# Side-chain replacements in a minibinder against ribosomal protein bL21

The target was bacterial large ribosomal subunit protein bL21: MSYAIIETGGKQYRVEVGRFYDVELLEAEPDSKLTIDKVLFANLDGDISIGQPIVDNASVEVTVLRHLKAKKVIVYKMRPKKKTRRKNGHRQPLSRIMVEAINLSGKAA

The starting design was a 66-residue minibinder: DKEAEKLVKKAITYLLKREKVKSLSKLIDYDEDGKPKGVFIMFLTEDGKYKALENIDGKIKIYENN

Predicted structure:
């Protein structure tokens, strides 16, 4: 079992090769390949690396599949004297990434 | 989420019985149905060691670098 914990956009994700994940919006365009260097923990078939706080020799290669908006959240500003009729939908911008590889000191998963 | 809170509490209780923890962060692993299936804790001990605890499928393991 191989996985890593990465940090991007101020959030952490447990990722495995060959799966996709929705993360905080990345600036790369769809079909771009990126390398995430902020790896907090890696387990490559039992070979453990724990960040102090970052695993210096680890990276995760991803492909940005698309950008999307999270499920709509309706936010009302409640003012005591005035009610706003307009619904302001807020959807958190996200990027869907495919995890291609987890690299650790020349090993890959 | 009461199931997630249970998993976190079990993992933290297990950890604090065995380690002197200065700080920690935690991550809940969810399955495809949105149910919590595990907890991962990265922590720093009082004596300055970086370690991790994993609770997946009821199996708890503590990892450390050398």
């Amino acid at each position: 079992m191989s996985y890593a914990i990465i940090e991007t956009g101020g959030k952490q994700y447990r990722v495995e090769v060959g799966r996709f994940y929705d993360v905080e919006l990345l600036e790369a365009e769809p079909d771009s390949k990126l390398t995430i260097d902020k790896v907090l923990f890696a387990n490559l078939d039992g070979d453990i690396s724990i960040g102090q706080p970052i695993v210096d020799n680890a990276s995760v290669e991803v492909t940005v599949l698309r950008h999307l908006k999270a499920k709509k959240v309706i936010v009302y500003k409640m003012r005591p004297k005035k009610k706003t009729r307009r619904k302001n939908g807020h959807r958190q911008p996200l990027s869907r990434i495919m995890v291609e590889a987890i690299n650790l000191s020349g090993k890959a998963a | 989420d009461k199931e997630a809170e249970k998993l976190v509490k079990k993992a933290i209780t297990y950890l604090l019985k065995r380690e002197k923890v200065k700080s920690l962060s935690k991550l809940i692993d969810y399955d495809e149905d949105g149910k919590p299936k595990g907890v991962f804790i990265m922590f720093l001990t009082e004596d300055g060691k970086y370690k991790a605890l994993e609770n997946i499928d009821g199996k708890i393991k503590i990892y450390e670098n050398n």

The site lay mostly on the target's strands, where hydrophobic Ile5, Leu40, Phe41, Ile48 and Ile50 were accompanied by Tyr3, Arg14 and the loop residue Gln52. The binder met it with four strands and the loop residue Asn65. Below, target residues are always labelled as such, and all others belong to the binder. Every structure and outcome here was computed, and none was measured in an experiment.

1. Methionine in place of Leu27, alanine in place of Tyr50 and isoleucine in place of Asn65 were together predicted to reduce affinity greatly. In the starting design, Leu27 lay against target Ile5 and Arg14, Tyr50 touched target Gln52, and Asn65 hydrogen-bonded to the backbone of target Ile50. The variant could not be placed reliably, perhaps because it gave up both a ring and a hydrogen-bonding amide. The starting design was kept.

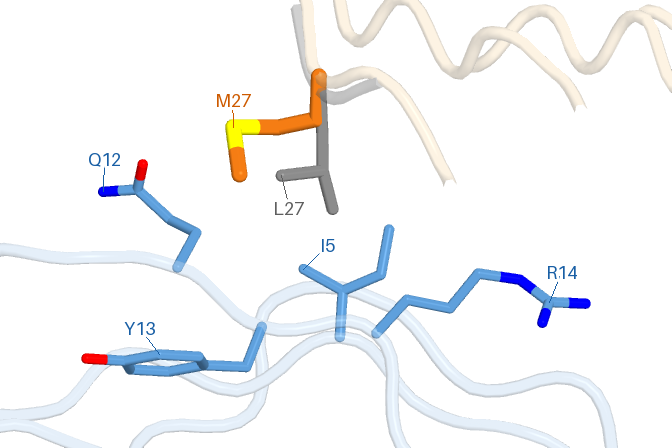
Methionine in place of Leu27, overlaid on the earlier pose, with the old side chain gray, the new one orange and target Ile5, Gln12, Tyr13 and Arg14 blue. In every panel, a dashed line is a polar contact in that particular model; the text goes by what most predictions agree on, which may be fewer bonds.

2. The variant with tyrosine in place of Phe40 and leucine in place of Met42 was expected to bind more strongly than the starting design. Phe40 had touched target Ile5 and Phe41, whereas Tyr40 lay against target Tyr3, Ile5 and Arg14 and hydrogen-bonded to that arginine. Leu42 kept methionine's contacts with target Leu40 and Phe41 and added target Ile5. A ring with a hydroxyl plausibly suited the border between nonpolar and charged surface, though neither replacement was tested alone. Both were carried forward.

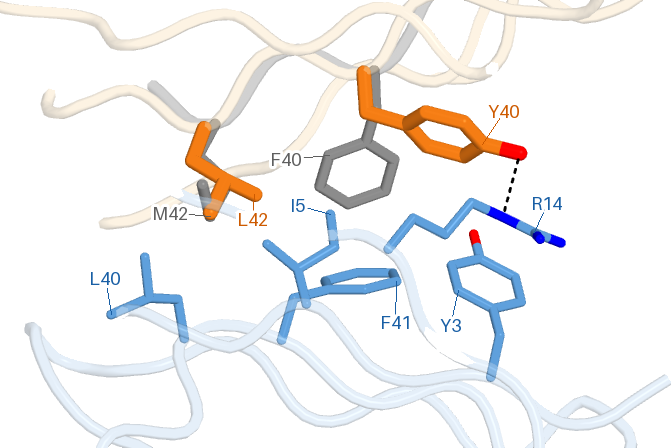
Tyrosine in place of Phe40 and leucine in place of Met42, with target Tyr3, Ile5, Arg14, Leu40 and Phe41.

3. With leucine in place of Lys51 and glycine in place of Asp57, the binder's hold was predicted to loosen. Lys51 had only grazed target Ile50, and neither Asp57 nor the new residues made lasting contact. Polar contacts appeared elsewhere, but Asp29 came near the like charge of target Glu16, and Tyr40, Tyr50 and Ala52 lost target Ile5, Gln52 and Ile50, respectively. The pair was dropped.

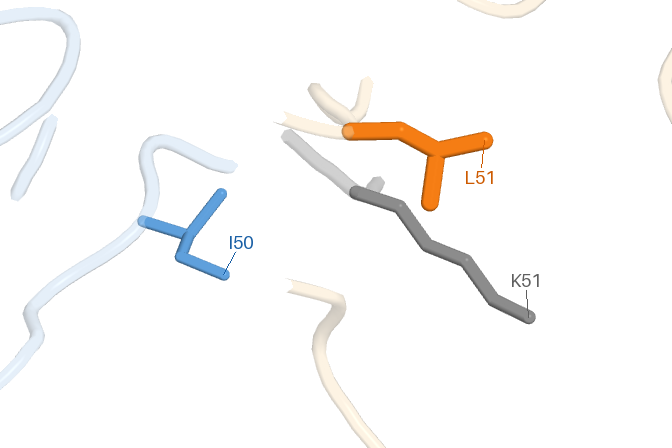
Leucine in place of Lys51, with target Ile50.

4. The prediction for isoleucine in place of Leu27 and lysine in place of Ala52 was a large loss of binding. Leu27 had rested along target Gln12, Tyr13 and Arg14, and Ala52 against target Phe41 and Ile50. No dependable complex emerged. A long, charged side chain probably fitted poorly where a methyl group had met hydrophobic surface, although isoleucine's different branching may also have mattered.

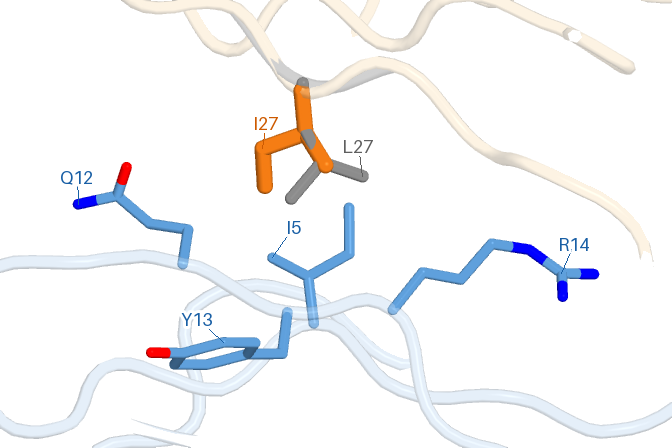
Isoleucine in place of Leu27, overlaid on the earlier pose, with target Ile5, Gln12, Tyr13 and Arg14.

5. Arginine in place of Lys6, aspartate in place of Glu32 and phenylalanine in place of Tyr63 were a predicted improvement. Position 6 stayed off the interface, position 32 kept a salt bridge to target Arg19, and the ring at 63 remained on target Phe41 and Ile48, while Ala52 lost target Ile50. Shedding a hydroxyl may have suited the ring's nonpolar neighbours, but the contacts did not clearly explain the gain. All three replacements entered the best design so far.

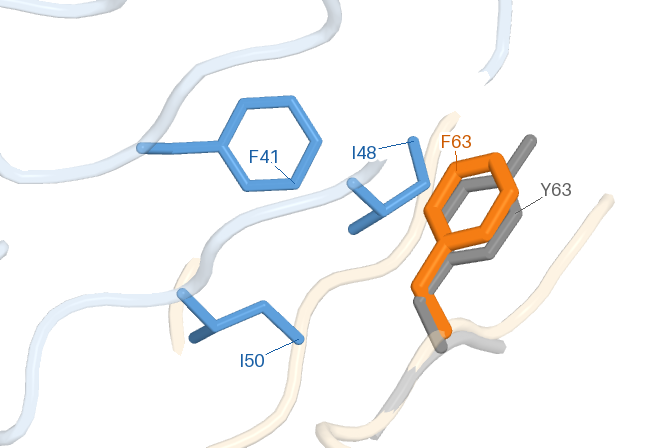
Phenylalanine in place of Tyr63, with target Phe41, Ile48 and Ile50.

6. With arginine in place of Tyr40 and lysine in place of Leu42, modelled binding fell far behind that of the best design so far. The old pair had covered target Tyr3, Ile5, Arg14, Leu40 and Phe41, and the variant found no convincing position. Putting positive charges on a largely hydrophobic patch, beside target Arg14, was presumably costly.

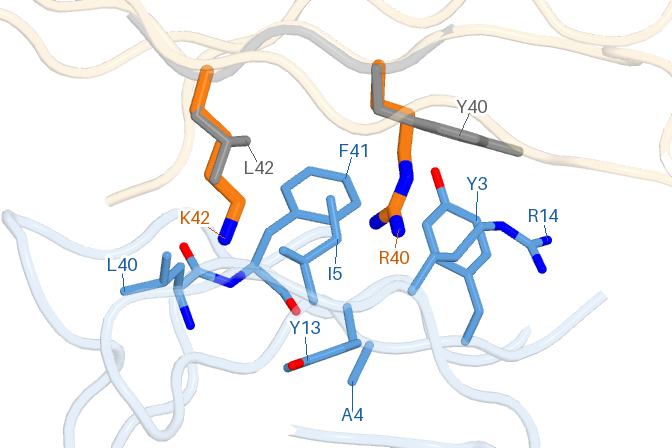
Arginine in place of Tyr40 and lysine in place of Leu42, overlaid on the earlier pose, with target Tyr3, Ala4, Ile5, Tyr13, Arg14, Leu40 and Phe41.

7. Leucine in place of Lys51 and threonine in place of Lys61 were computed to lower affinity sharply. Neither new residue engaged the target steadily. Despite some new packing elsewhere, Tyr40 lost target Ile5, Tyr50 lost target Gln52, and Asn65 lost its hydrogen bond to target Ile50. The replacements therefore seemed to act indirectly, and both were discarded.

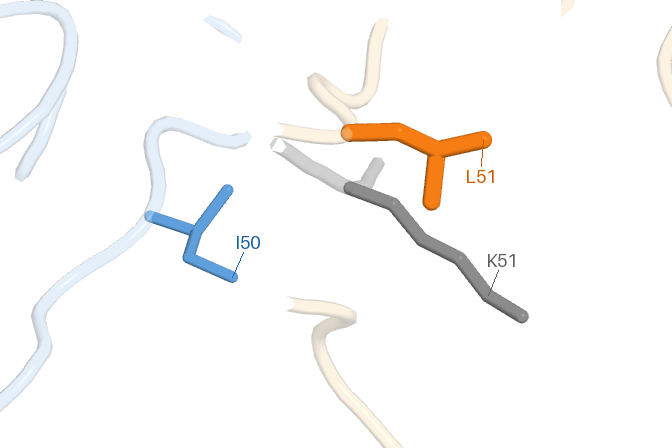
Leucine in place of Lys51, beside target Ile50.

8. The variant with glutamine in place of Ala52 and valine in place of Asn65 was expected to bind far more weakly than the best design so far. Its placement was uncertain, leaving only the old contacts as clues. Glutamine may have crowded target Phe41, where alanine had fitted, and valine's side chain could not hydrogen-bond to the backbone of target Ile50.

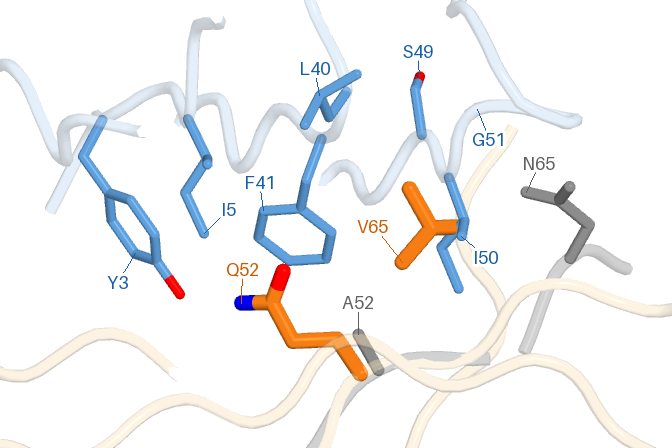
Valine in place of Asn65 and glutamine in place of Ala52, overlaid on the earlier pose, with target Tyr3, Ile5, Leu40, Phe41, Ser49, Ile50 and Gly51.

9. Given alanine in place of Lys17, leucine in place of Lys51 and alanine in place of Ile56, the predicted grip slackened. Lys17 had made no lasting contact, while Lys51 and Ile56 had merely brushed target Ile50 and Met1. None of the new residues engaged the target. Asp29 took over the salt bridge to target Arg19 from Asp32, Lys37 came unfavourably near that arginine, and Tyr40 and Tyr50 again lost target Ile5 and Gln52.

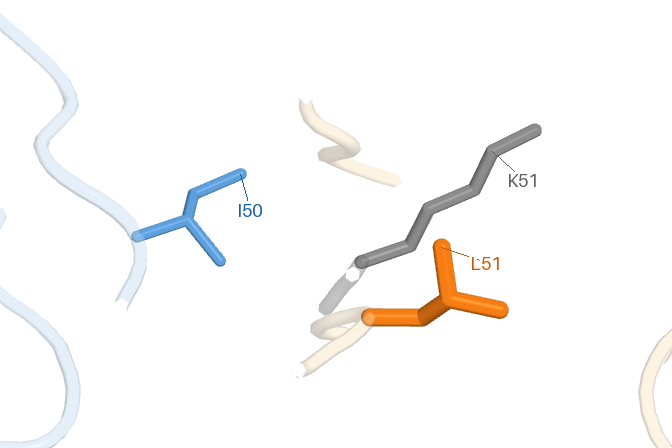
Leucine in place of Lys51, shown with target Ile50.

10. The computed verdict on asparagine in place of Lys35 and leucine in place of Lys51 was a loss of binding. Neither new side chain held the target. Tyr50 gained a backbone hydrogen bond to target Gly51 but left target Gln52, Tyr40 left target Ile5, and Asp32 lost its salt bridge. The same packing losses had accompanied every Leu51 variant, which cast suspicion on that replacement, although it was never tried alone.

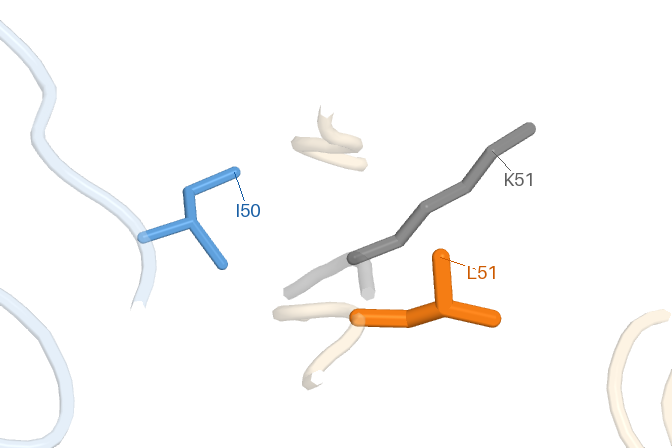
Leucine in place of Lys51, near target Ile50.

11. Asparagine in place of Asp29 and glutamine in place of Asn65 were predicted to be a major setback. Asp29 had formed a salt bridge with target Arg14, whereas neutral Asn29 made no stable contact. Gln65, one methylene longer than asparagine, still touched target Ile50 but missed its backbone. Tyr40 gained a hydrogen bond to target Tyr3, and Leu42 lost target Ile5. Even conservative replacements could apparently break contacts that depended on charge or reach.

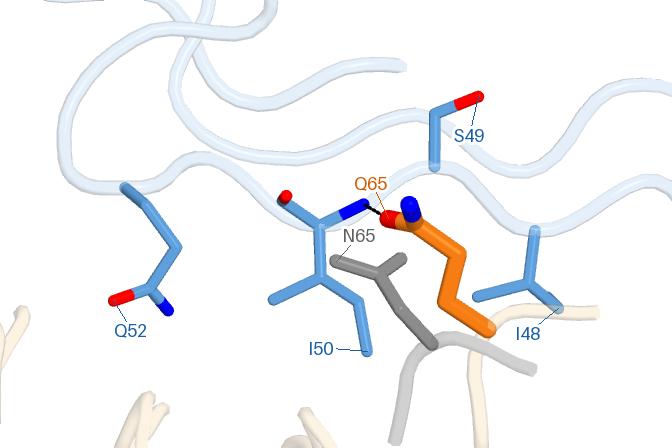
Glutamine in place of Asn65, with target Ile48, Ser49, Ile50 and Gln52.

12. With tyrosine in place of Leu27, tyrosine in place of Lys51 and valine in place of Ile56, computed binding trailed the best design so far by a wide margin. Of the old residues, only Leu27 had made substantial contact, with target Ile5 and Gln12. A bulky ring may not have fitted there, but without a trustworthy bound structure the cause stayed open.

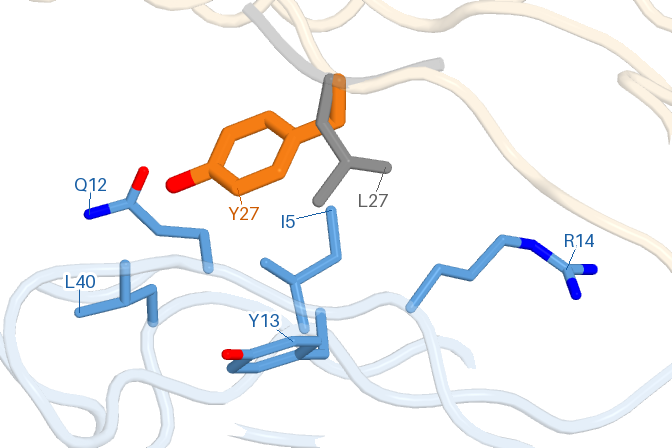
Tyrosine in place of Leu27, overlaid on the earlier pose, with target Ile5, Gln12, Tyr13, Arg14 and Leu40.

13. Proline in place of Ala52 and tyrosine in place of Phe63 were modelled as a strongly affinity-reducing change. Both old residues had touched target Phe41, and the variant had no reliable placement. Earlier designs had accommodated Tyr63, so proline was the likelier cause: it lacks the backbone amide hydrogen used in strand pairing.

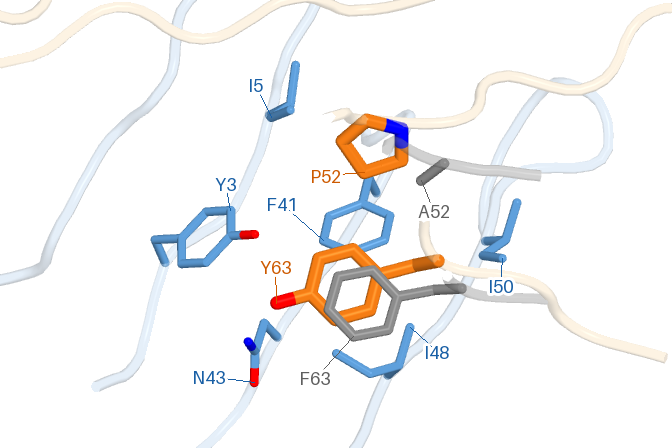
Tyrosine in place of Phe63 and proline in place of Ala52, with target Tyr3, Ile5, Phe41, Asn43, Ile48 and Ile50.

14. The variant with glutamine in place of Leu42, phenylalanine in place of Tyr50 and arginine in place of Asn65 was expected to bind much more weakly. No clear binding arrangement emerged. Possible causes included a polar amide facing target Ile5, Leu40 and Phe41, a missing hydroxyl near target Gln52 and Pro53, and a side chain too long for the hydrogen bond to target Ile50.

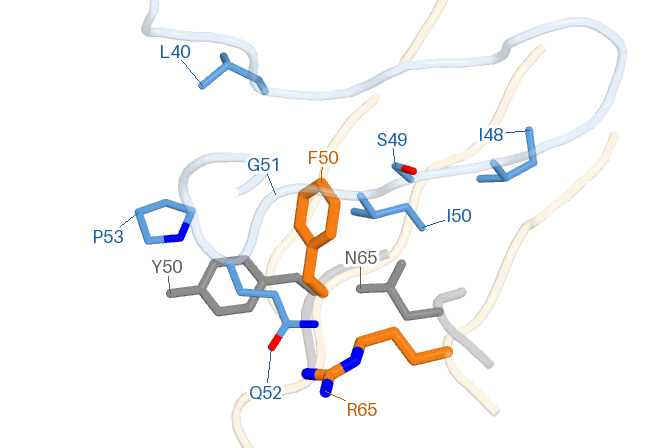
Arginine in place of Asn65 and phenylalanine in place of Tyr50, overlaid on the earlier pose, with target Leu40 and Ile48 through Pro53.

15. With valine in place of Leu44 and leucine in place of Asn55, the binder's hold was predicted to tighten. Neither position contacted the target steadily before or after, so the contacts offered no explanation. Valine favours strands and leucine generally suits them better than asparagine, so the pair may have steadied the binder's own sheet. Both were kept.

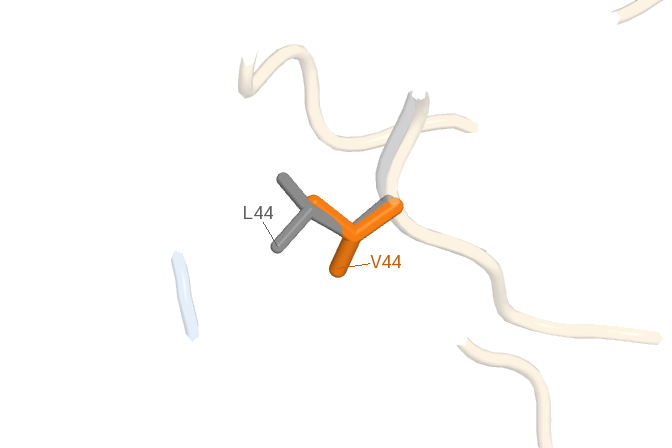
Valine in place of Leu44, with no target residue near enough to be drawn.

16. The prediction for phenylalanine in place of Glu54 and glutamate in place of Asn65 was a large loss of binding. Phe54 traded a hydrogen bond to target Tyr3 for packing against target Ile5 and Phe41. Glu65 touched target Ser49 instead of bonding to target Ile50. Elsewhere, Ser25, Leu27 and Leu42 lost target Gln12, Tyr13 and Ile5, respectively. The new hydrophobic contact apparently could not compensate, and the pair was dropped.

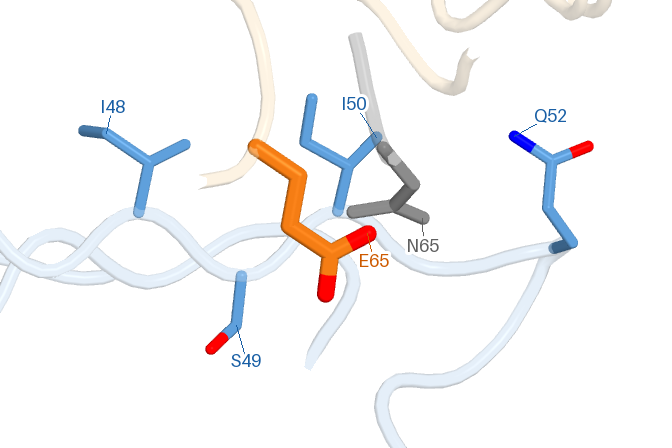
Glutamate in place of Asn65, with target Ile48, Ser49, Ile50 and Gln52.

The best design overall combined the replacements from trials 2, 5 and 15 and was predicted to be far better than the start: DKEAERLVKKAITYLLKREKVKSLSKLIDYDDDGKPKGVYILFVTEDGKYKALELIDGKIKIFENN

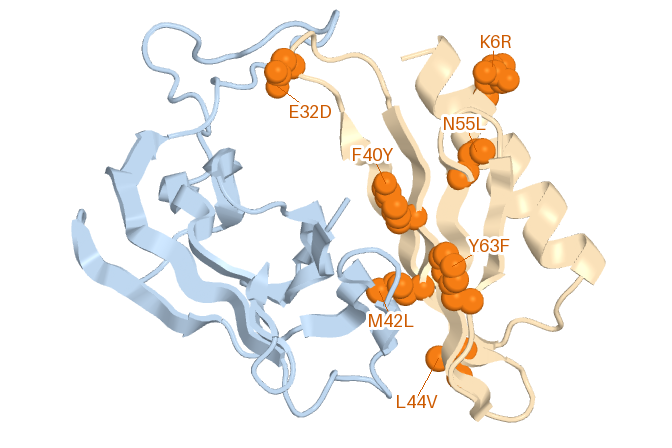
The final complex, with the target pale blue, the binder pale orange and side chains that differ from the start as orange spheres.

The predictions favored a binder with a nonpolar centre: Leu42, a small Ala52 and an aromatic Phe63 around target Phe41. Beside it, Tyr40 combined packing with a hydrogen bond to target Arg14, Leu27 lay along target Gln12 and Tyr13, and Tyr50 covered the target loop from Gly51 to Pro53. The favored polar partners were Asp29 and Asp32 for target Arg14 and Arg19, Ser25 for target Gln12, Glu54 for target Tyr3, and the short amide of Asn65 for the backbone of target Ile50.

Because replacements always came in groups, the lesson for any single position remained an inference. Within that limit, the predictions favored keeping Leu27, Asp29, Lys51 and Asn65, and avoiding positive charge at 40, polar or charged side chains at 42, and bulk or proline at 52.